A tyrosine stands out on this target. It sits among hydrophobic side chains, with an arginine just before it and a glycine just after, so one small patch offers an aromatic ring, a positive charge and exposed backbone. The target is the RNA polymerase sigma factor CnrH from Pirellulaceae, and the binder is a 66-residue minibinder built from three helices.

Target sequence: MKAGEEHSSEFVQLLTEHQRNLFTYIHSLLLNKEDVEEVLQETNLVLWRESSNFEIGTNFRAWACTVALNQVRAFIKRRKRHPVLFEEETISAIARRQEENSAHLDRRADALAGCVTKLSKRKRVILDQRYGQGQTVEEMAQEYGLTPAGVYKMLSRIRTALHLCVNQSLSVKS

Starting binder sequence: MRISLEEFKEELIIAVKLRDKMSDPEYIGYIIKIFFAYLGDPTDEEEDEAAKIYRKIRREERRRRR

Modelled complex:
């Protein structure tokens, strides 16, 4: 690593923290996991090289997603034989939708993941059964010895707790 | 502003396809985020209808992978 002039610790942290979001963004645009990994690697190289053009404290995700979209478009041009390719208009529509969702929901997603880890183990298991595994209310009622109404009440209380936790987390970060 | 039903389905398809790239808390949080964006403050019936859509998408994506 060269002495200190190209990359701050803050930039490295931002890049590392956004790897999952970038993967998700690129995967929404491409079908093949190996292609996604290739484009992510190319995206990371561009972000690394262009780091002097990024101002710390501005919207890193928006900048990084713009770079990622450019790499996806370049990849699509190189891979004309790919059996499932989206047209440029479709790629642009999906990218805008994912960008809007990321900008709106990413702070909530980070806060929500943190809030989920703060829940008791029992509550985390309940959320996993419903939202991870997709169990029905009837299956959960049988497992916990509850009525379906009891399961809905349990889920509603956990969702309310998550809403409160997320709102508090987002208020403090400012 | 709440996302549309079609956007809800698209987001869930993406999430299910990327399950293996997420830890359990990340995935659960991502799914709940999508539900919150679609439903807001739902009734029990609304949440259950959304959950049925999610289960169908999971089954379809599992079948496609085989």

The tyrosine is the target's Y131, its neighbours R130 and G132. In the starting model, binder helix 2 lays I31, I32 and F35 against Y131, while helix 3 brings acidic residues to R130. Helix 1 reaches a separate area around the target's F23, T24, H27 and R97.

Every structure here is modelled, and every verdict on binding is a computational call, drawn from how a structure prediction model rates the interface; nothing is measured. Each variant is compared with the parent, the best design so far. A variant predicted to be better becomes the new parent; otherwise the parent stays.

Predict the consequence of I31→Y with E47→Y for target engagement. I31 is on binder helix 2, E47 on helix 3.

Prediction: Probably much weaker engagement. In the parent, I31 packs against the target's Y131, while E47 pairs with R130 and hydrogen-bonds to Y131. The variant's pose is too uncertain to read new contacts from. Tyrosine has no negative charge to offer R130, which plausibly hurts, but the two changes are not separated.

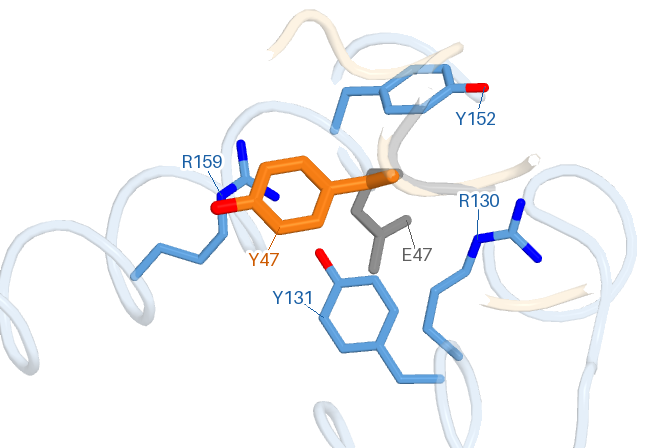
Close-up of E47→Y, with the old side chain gray, the new one orange and the target's R130, Y131, Y152 and R159 blue. Here and below, any dashes link polar atoms that lie close in one sampled model; the discussion ignores those that don't recur across predictions.

Is E11→K with A37→V expected to increase the affinity of the binder for the target? E11 is on helix 1, A37 on helix 2.

Prediction: No; a decrease is expected. E11 hydrogen-bonds to the target's N101, whereas K11 only grazes T24. A37 lightly touches L105, and V37 holds nothing steadily. Helix 1 resettles: E10 and I14 gain contacts with H27 and F23, while L18 and K21 lose theirs with T24 and F23. The lost hydrogen bond may matter, but the pair leaves the blame unassigned.

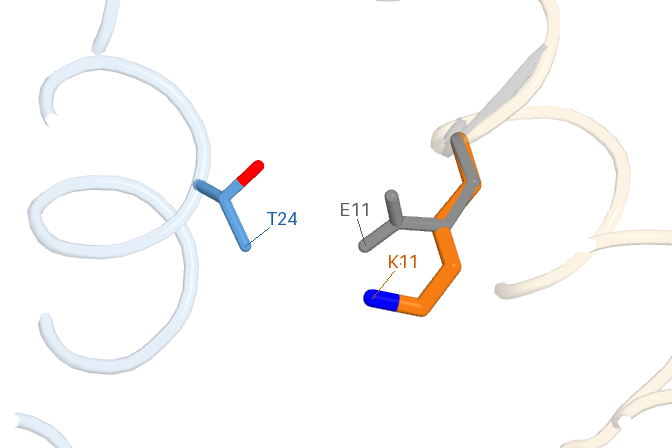
Close-up of E11→K near the target's T24, with the old binder laid onto the new pose.

Could Y27→F cost the binder some of its grip on the target? Y27 is on helix 2.

Prediction: No, the grip stays about as before. Tyrosine and phenylalanine both pack against the target's G132. The only listed loss is elsewhere, where K21 no longer packs on F23. Phenylalanine keeps the aromatic ring and drops the hydroxyl, which makes no listed contact in the parent, so a neutral result is unsurprising.

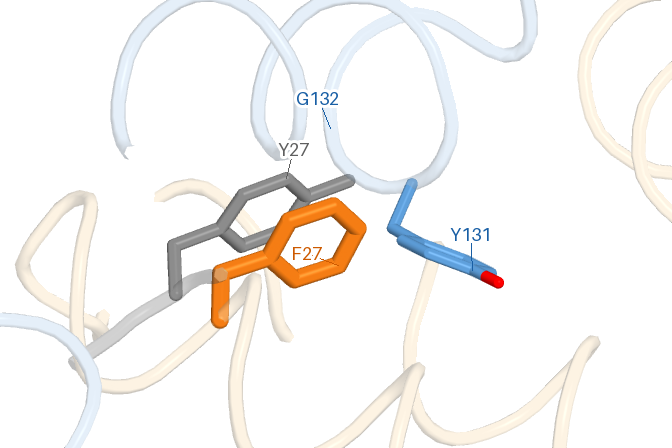
Close-up of Y27→F with the target's Y131 and G132.

Predict the consequence of F36→S with D48→A for target engagement. F36 is on helix 2, D48 on helix 3.

Prediction: Probably weaker engagement. F36 packs against the target's L112, R159 and H163; S36 holds none of them. D48 pairs with R130 and both hydrogen-bonds to and packs on Y152; A48 merely brushes the two. The variant gives up a large hydrophobic ring and a negative charge, and either loss could contribute. The pose also shifts.

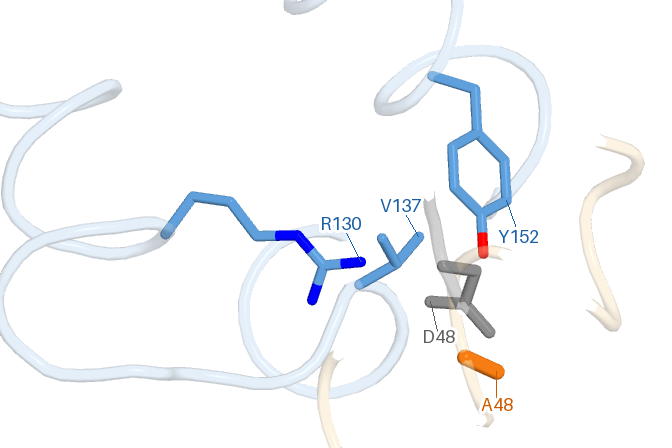
Close-up of D48→A with the target's R130, V137 and Y152.

Is E7→P with D44→S expected to increase the affinity of the binder for the target? E7 is on helix 1, D44 on helix 3.

Prediction: No; a large decrease is expected. E7 packs on the target's R97 and forms a salt bridge with it; P7 has no steady contact. S44 still packs on Y152, as D44 does, and adds a hydrogen bond from its own backbone. The missing charge opposite R97 is therefore the likelier problem, though no variant tests it alone.

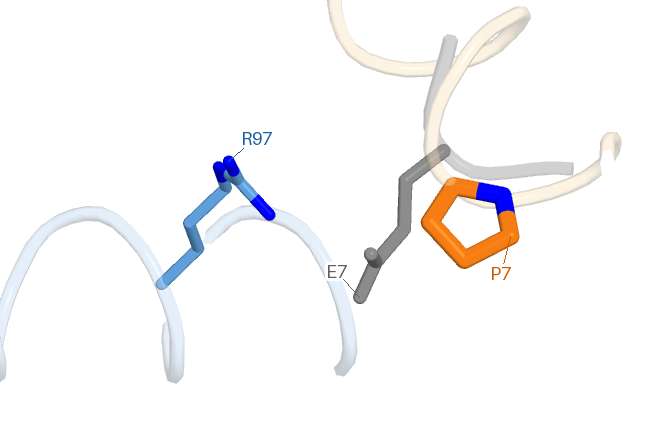
Close-up of E7→P with the target's R97.

Could E26→K with F36→V cost the binder some of its grip on the target? Both residues are on helix 2.

Prediction: Yes, the grip loosens greatly. E26 forms a salt bridge with the target's R20; K26 only skims A113. At position 36, valine loses the packing that phenylalanine has on L112, R159 and H163. Lysine puts a positive charge where a negative one met an arginine, a plausible reason for harm, but the smaller side chain at 36 may share it.

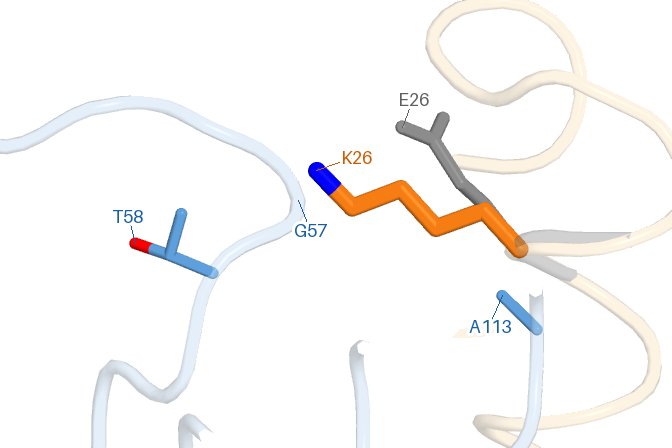
Close-up of E26→K with the target's G57, T58 and A113, the old binder laid onto the new pose.

Predict the consequence of A37→V alone for target engagement.

Prediction: Probably weaker engagement. The bulkier valine does not gain packing: the light touch on the target's L105 disappears, and L18 and K21 on helix 1 lose contacts with T24 and F23. These are modest losses and do not fully explain the result. Still, A37→V is unfavourable by itself, so it may account for part of the drop when paired with E11→K.

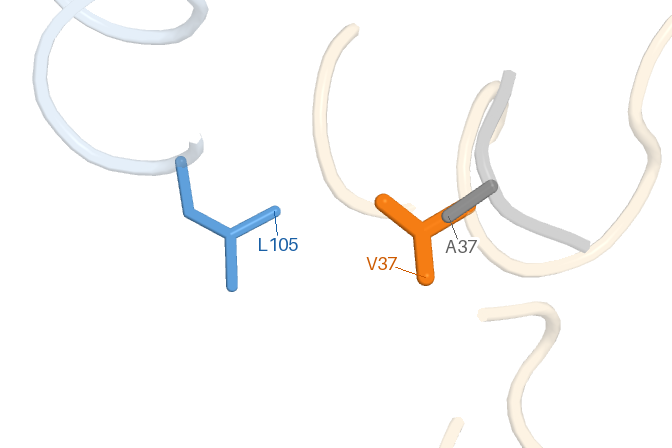
Close-up of A37→V with the target's L105.

Is P25→A with E47→L expected to increase the affinity of the binder for the target? P25 is on helix 2, E47 on helix 3.

Prediction: No; a large decrease is expected. P25 packs on the target's T117, and E47 bonds with R130 and Y131. The variant has no dependable pose, so its replacement contacts are unknown. Leucine, like tyrosine earlier, cannot supply the charge that E47 offers R130; that is a likely weakness, not an isolated one.

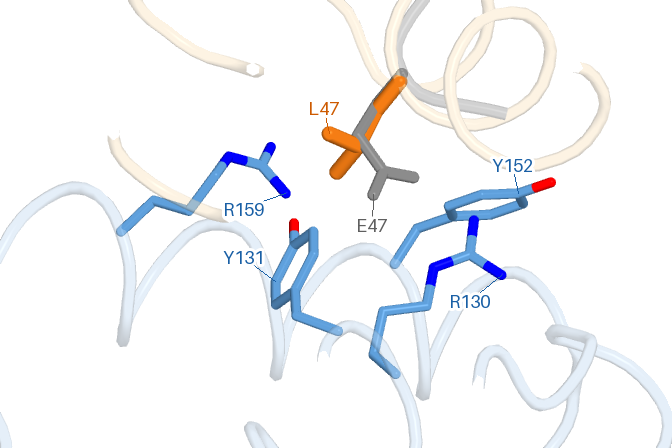
Close-up of E47→L with the target's R130, Y131, Y152 and R159, the variant laid onto the earlier design's pose.

Could E11→P with L18→F cost the binder some of its grip on the target? Both residues are on helix 1.

Prediction: Yes, the grip loosens greatly. E11 hydrogen-bonds to the target's N101, and L18 packs among F23, T24 and H27. The model settles on no reliable placement for the variant. Proline tends to disrupt a helix, which may be part of the trouble, but the contacts cannot show which change matters more.

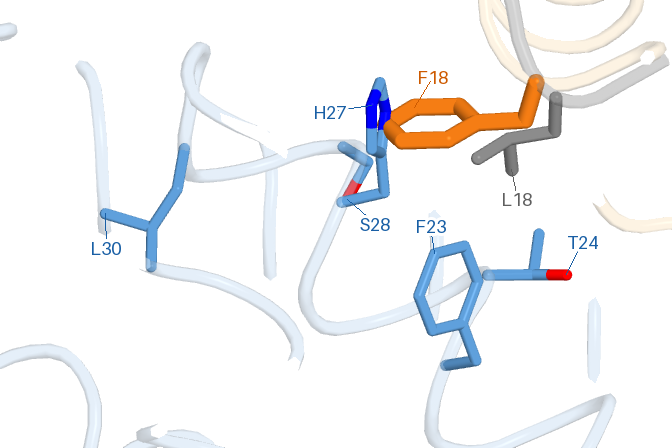
Close-up of L18→F with the target's F23, T24, H27, S28 and L30, the variant laid onto the earlier design's pose.

Predict the consequence of D48→L for target engagement.

Prediction: Probably much weaker engagement. This variant isolates position 48 on helix 3, where D48 pairs with the target's R130 and hydrogen-bonds to Y152. Leucine's side chain can do neither, and the pose becomes unreliable. Losing the charge and polarity is the likely reason.

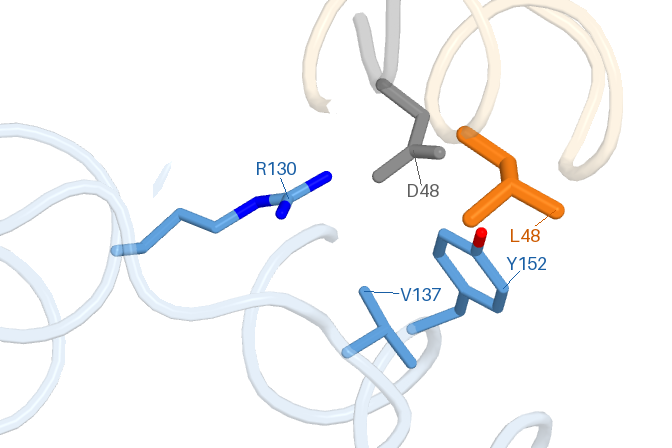
Close-up of D48→L with the target's R130, V137 and Y152.

Is I32→V expected to increase the affinity of the binder for the target? I32 is on helix 2.

Prediction: No; little or no change is expected. The smaller V32 keeps the target's L112 and Y131 but loses L127. The pose shifts, and R159 gains a salt bridge from D44 and packing from E47, while helix 1 gives up some contacts. Gains and losses may roughly cancel.

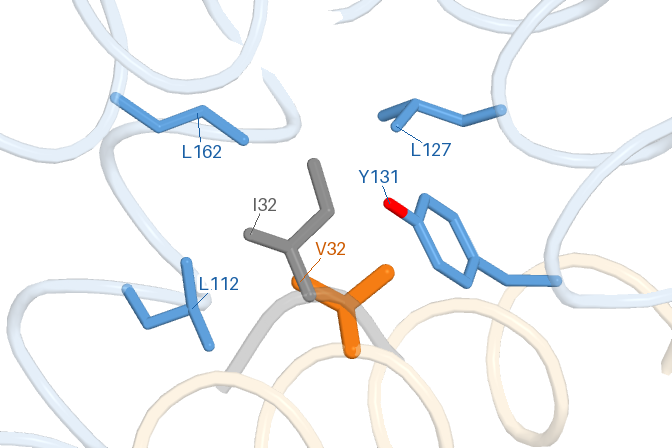
Close-up of I32→V with the target's L112, L127, Y131 and L162.

Could I3→M with E26→D cost the binder some of its grip on the target? I3 is in the loop before helix 1, E26 on helix 2.

Prediction: Yes, the grip loosens. I3 barely reaches the target's R97, and M3 has no steady contact. E26 pairs with R20, but D26 only grazes A113. Aspartate keeps the charge on a shorter side chain, which may not reach R20. The pose shifts too, and the effects remain combined.

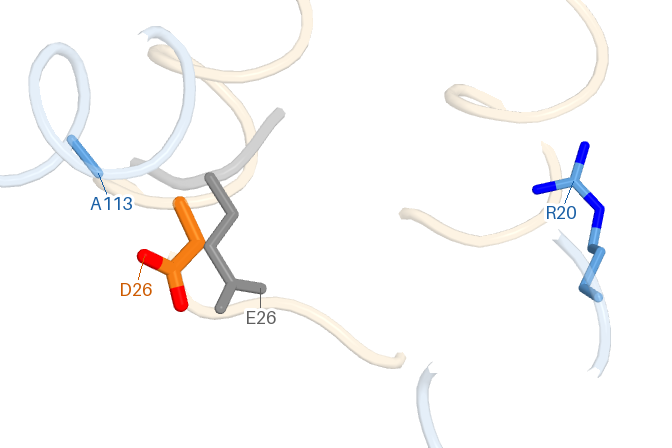
Close-up of E26→D with the target's R20 and A113.

Predict the consequence of I14→S for target engagement. I14 is on helix 1.

Prediction: Probably weaker engagement. I14 packs on the target's S28, and S14 holds nothing steadily. With no other change present, the loss belongs to this position. Serine is smaller and more polar than isoleucine, so lost packing is the likely cause.

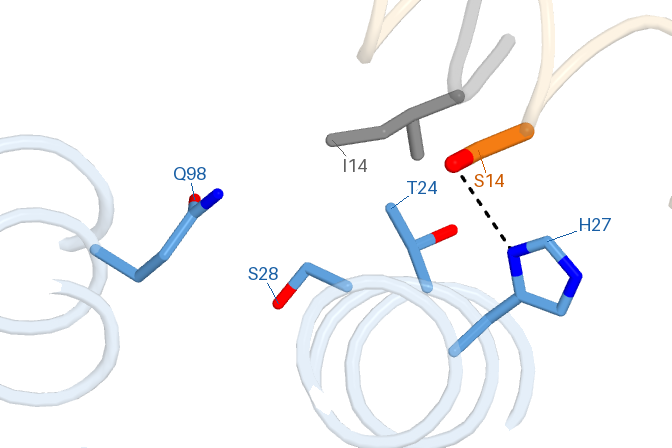
Close-up of I14→S with the target's T24, H27, S28 and Q98.

Is E11→N with D48→H expected to increase the affinity of the binder for the target?

Prediction: No; a decrease is expected. N11 trades the bond with the target's N101 for hydrogen bonds to H27 and the backbone of L31. H48 keeps its hydrogen bond and packing on Y152 but loses the salt bridge with R130. Histidine lacks aspartate's negative charge, which probably outweighs the gains at 11, though the pair is not separated.

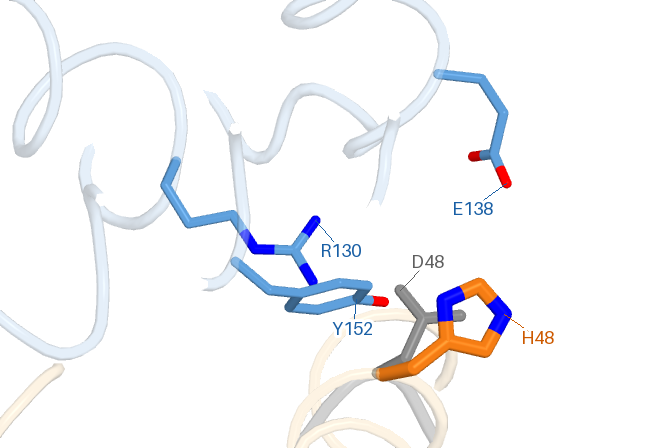
Close-up of D48→H with the target's R130, E138 and Y152, the old binder laid onto the new pose.

Could I32→L cost the binder some of its grip on the target?

Prediction: No, the grip tightens. L32 still packs on the target's L127 and Y131, though its contact with L112 drops out. Leucine is the same size as isoleucine but shaped differently, and may simply suit this pocket better; the contacts alone do not explain the gain. I32→L is carried forward in the new parent.

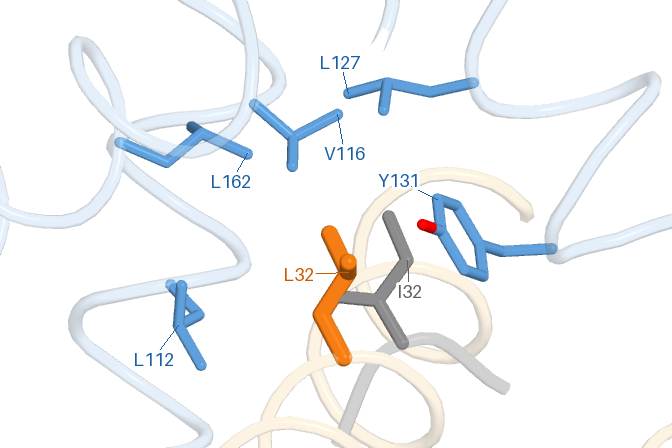
Close-up of I32→L with the target's L112, V116, L127, Y131 and L162.

Predict the consequence of Y54→Q for target engagement. Y54 is on helix 3.

Prediction: Probably much weaker engagement. Y54 hydrogen-bonds to the backbone of the target's Y131 and G132 and packs on Y131 and G134. Q54 keeps only the bond to the backbone of Y131. A new salt bridge between E47 and R159 does not make up for it. Glutamine is polar but has no aromatic ring, so lost packing is a likely reason.

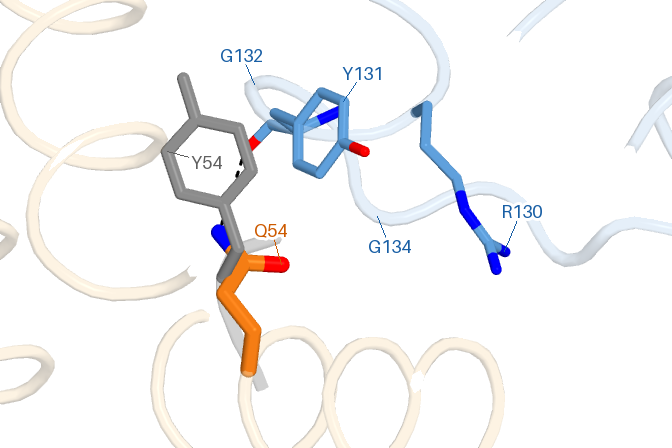
Close-up of Y54→Q with the target's R130, Y131, G132 and G134.

Is K17→R with A51→V expected to increase the affinity of the binder for the target? K17 is on helix 1, A51 on helix 3.

Prediction: Yes, an increase is expected. In the current parent, K17 packs on the target's L31 and F86; R17 instead packs on and hydrogen-bonds to H27, and bonds to the backbone of L31. A51 barely meets R130, while V51 packs on R130 and G134. More hydrogen bonding and more hydrophobic surface both plausibly help, in unknown shares. Both changes join I32→L in the new parent.

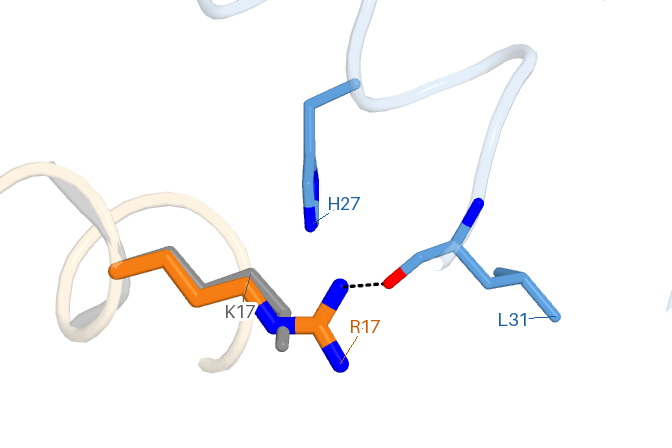
Close-up of K17→R with the target's H27 and L31, the old binder laid onto the new pose.

Could E11→K with F36→Y cost the binder some of its grip on the target?

Prediction: Yes, the grip loosens greatly. E11 now only skims the target's Q98, and K11 touches nothing steadily. F36 packs on L112, R159, L162 and H163, but Y36 keeps only L112. The pose shifts, and R17 loses H27. The added hydroxyl may sit poorly in a largely hydrophobic spot, though position 11 changes as well.

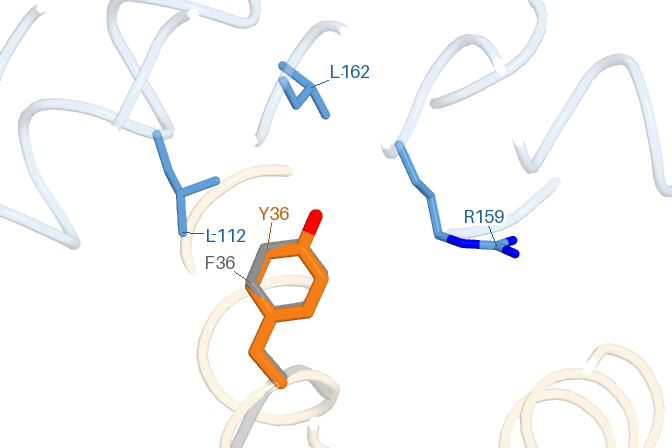
Close-up of F36→Y with the target's L112, R159 and L162, the old binder laid onto the new pose.

Predict the consequence of Y27→D with F36→Q for target engagement. Both residues are on helix 2.

Prediction: Probably much weaker engagement. Y27 lightly touches the target's Y131 and G132, and F36 packs as just described. The variant yields no trustworthy pose. Both changes replace an aromatic ring with a polar side chain, a likely handicap, but their shares are unknown.

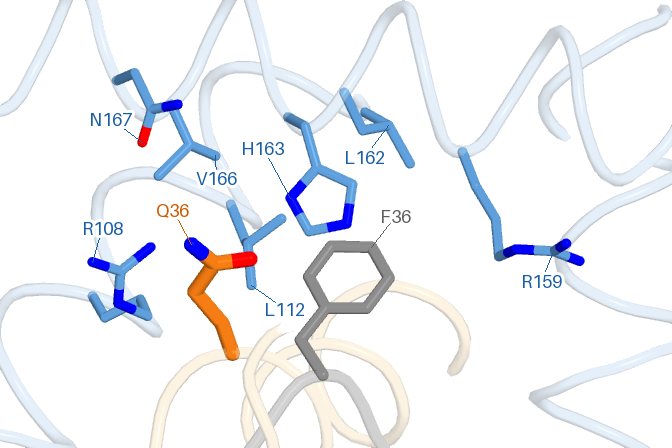
Close-up of F36→Q with the target's R108, L112, R159, L162, H163, V166 and N167, the variant laid onto the earlier design's pose.

The best design therefore carries K17→R, I32→L and A51→V, and is predicted to bind far better than the starting one.

Final binder sequence: MRISLEEFKEELIIAVRLRDKMSDPEYIGYILKIFFAYLGDPTDEEEDEAVKIYRKIRREERRRRR

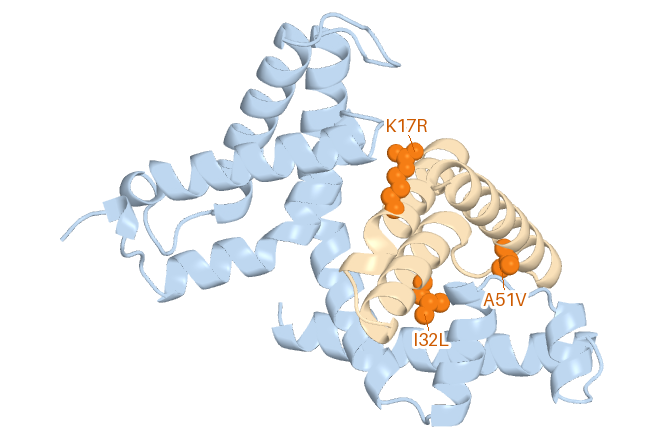
The whole final complex, target pale blue and binder pale orange, with the side chains that differ from the start as orange spheres.

What does this target want from a binder? Around Y131, the predictions favor a hydrophobic side chain at 32, with leucine ahead of isoleucine and valine about level with isoleucine. They favor phenylalanine at 36: serine, valine, tyrosine and glutamine all appear in weaker variants, though always beside another change. Y54 should stay aromatic, since glutamine alone is costly.

For the target's arginines, the predictions favor acids. D48 facing R130 has the firmest support, because leucine alone does great harm. E47 facing R130, E26 facing R20 and E7 facing R97 look similar, but each is tested only in pairs. At 26, even the shorter aspartate falls within a weaker pair.

On helix 1, I14 is best left hydrophobic, and arginine at 17 looks promising alongside valine at 51. Bulk is not always welcome: valine at 37 weakens the prediction by itself. Position 27 tolerates phenylalanine, while position 11 teaches little, as every change there comes with another. Above all, avoid removing the acids that meet arginines or putting polar groups where the binder packs. Whether any of these designs truly binds remains unknown.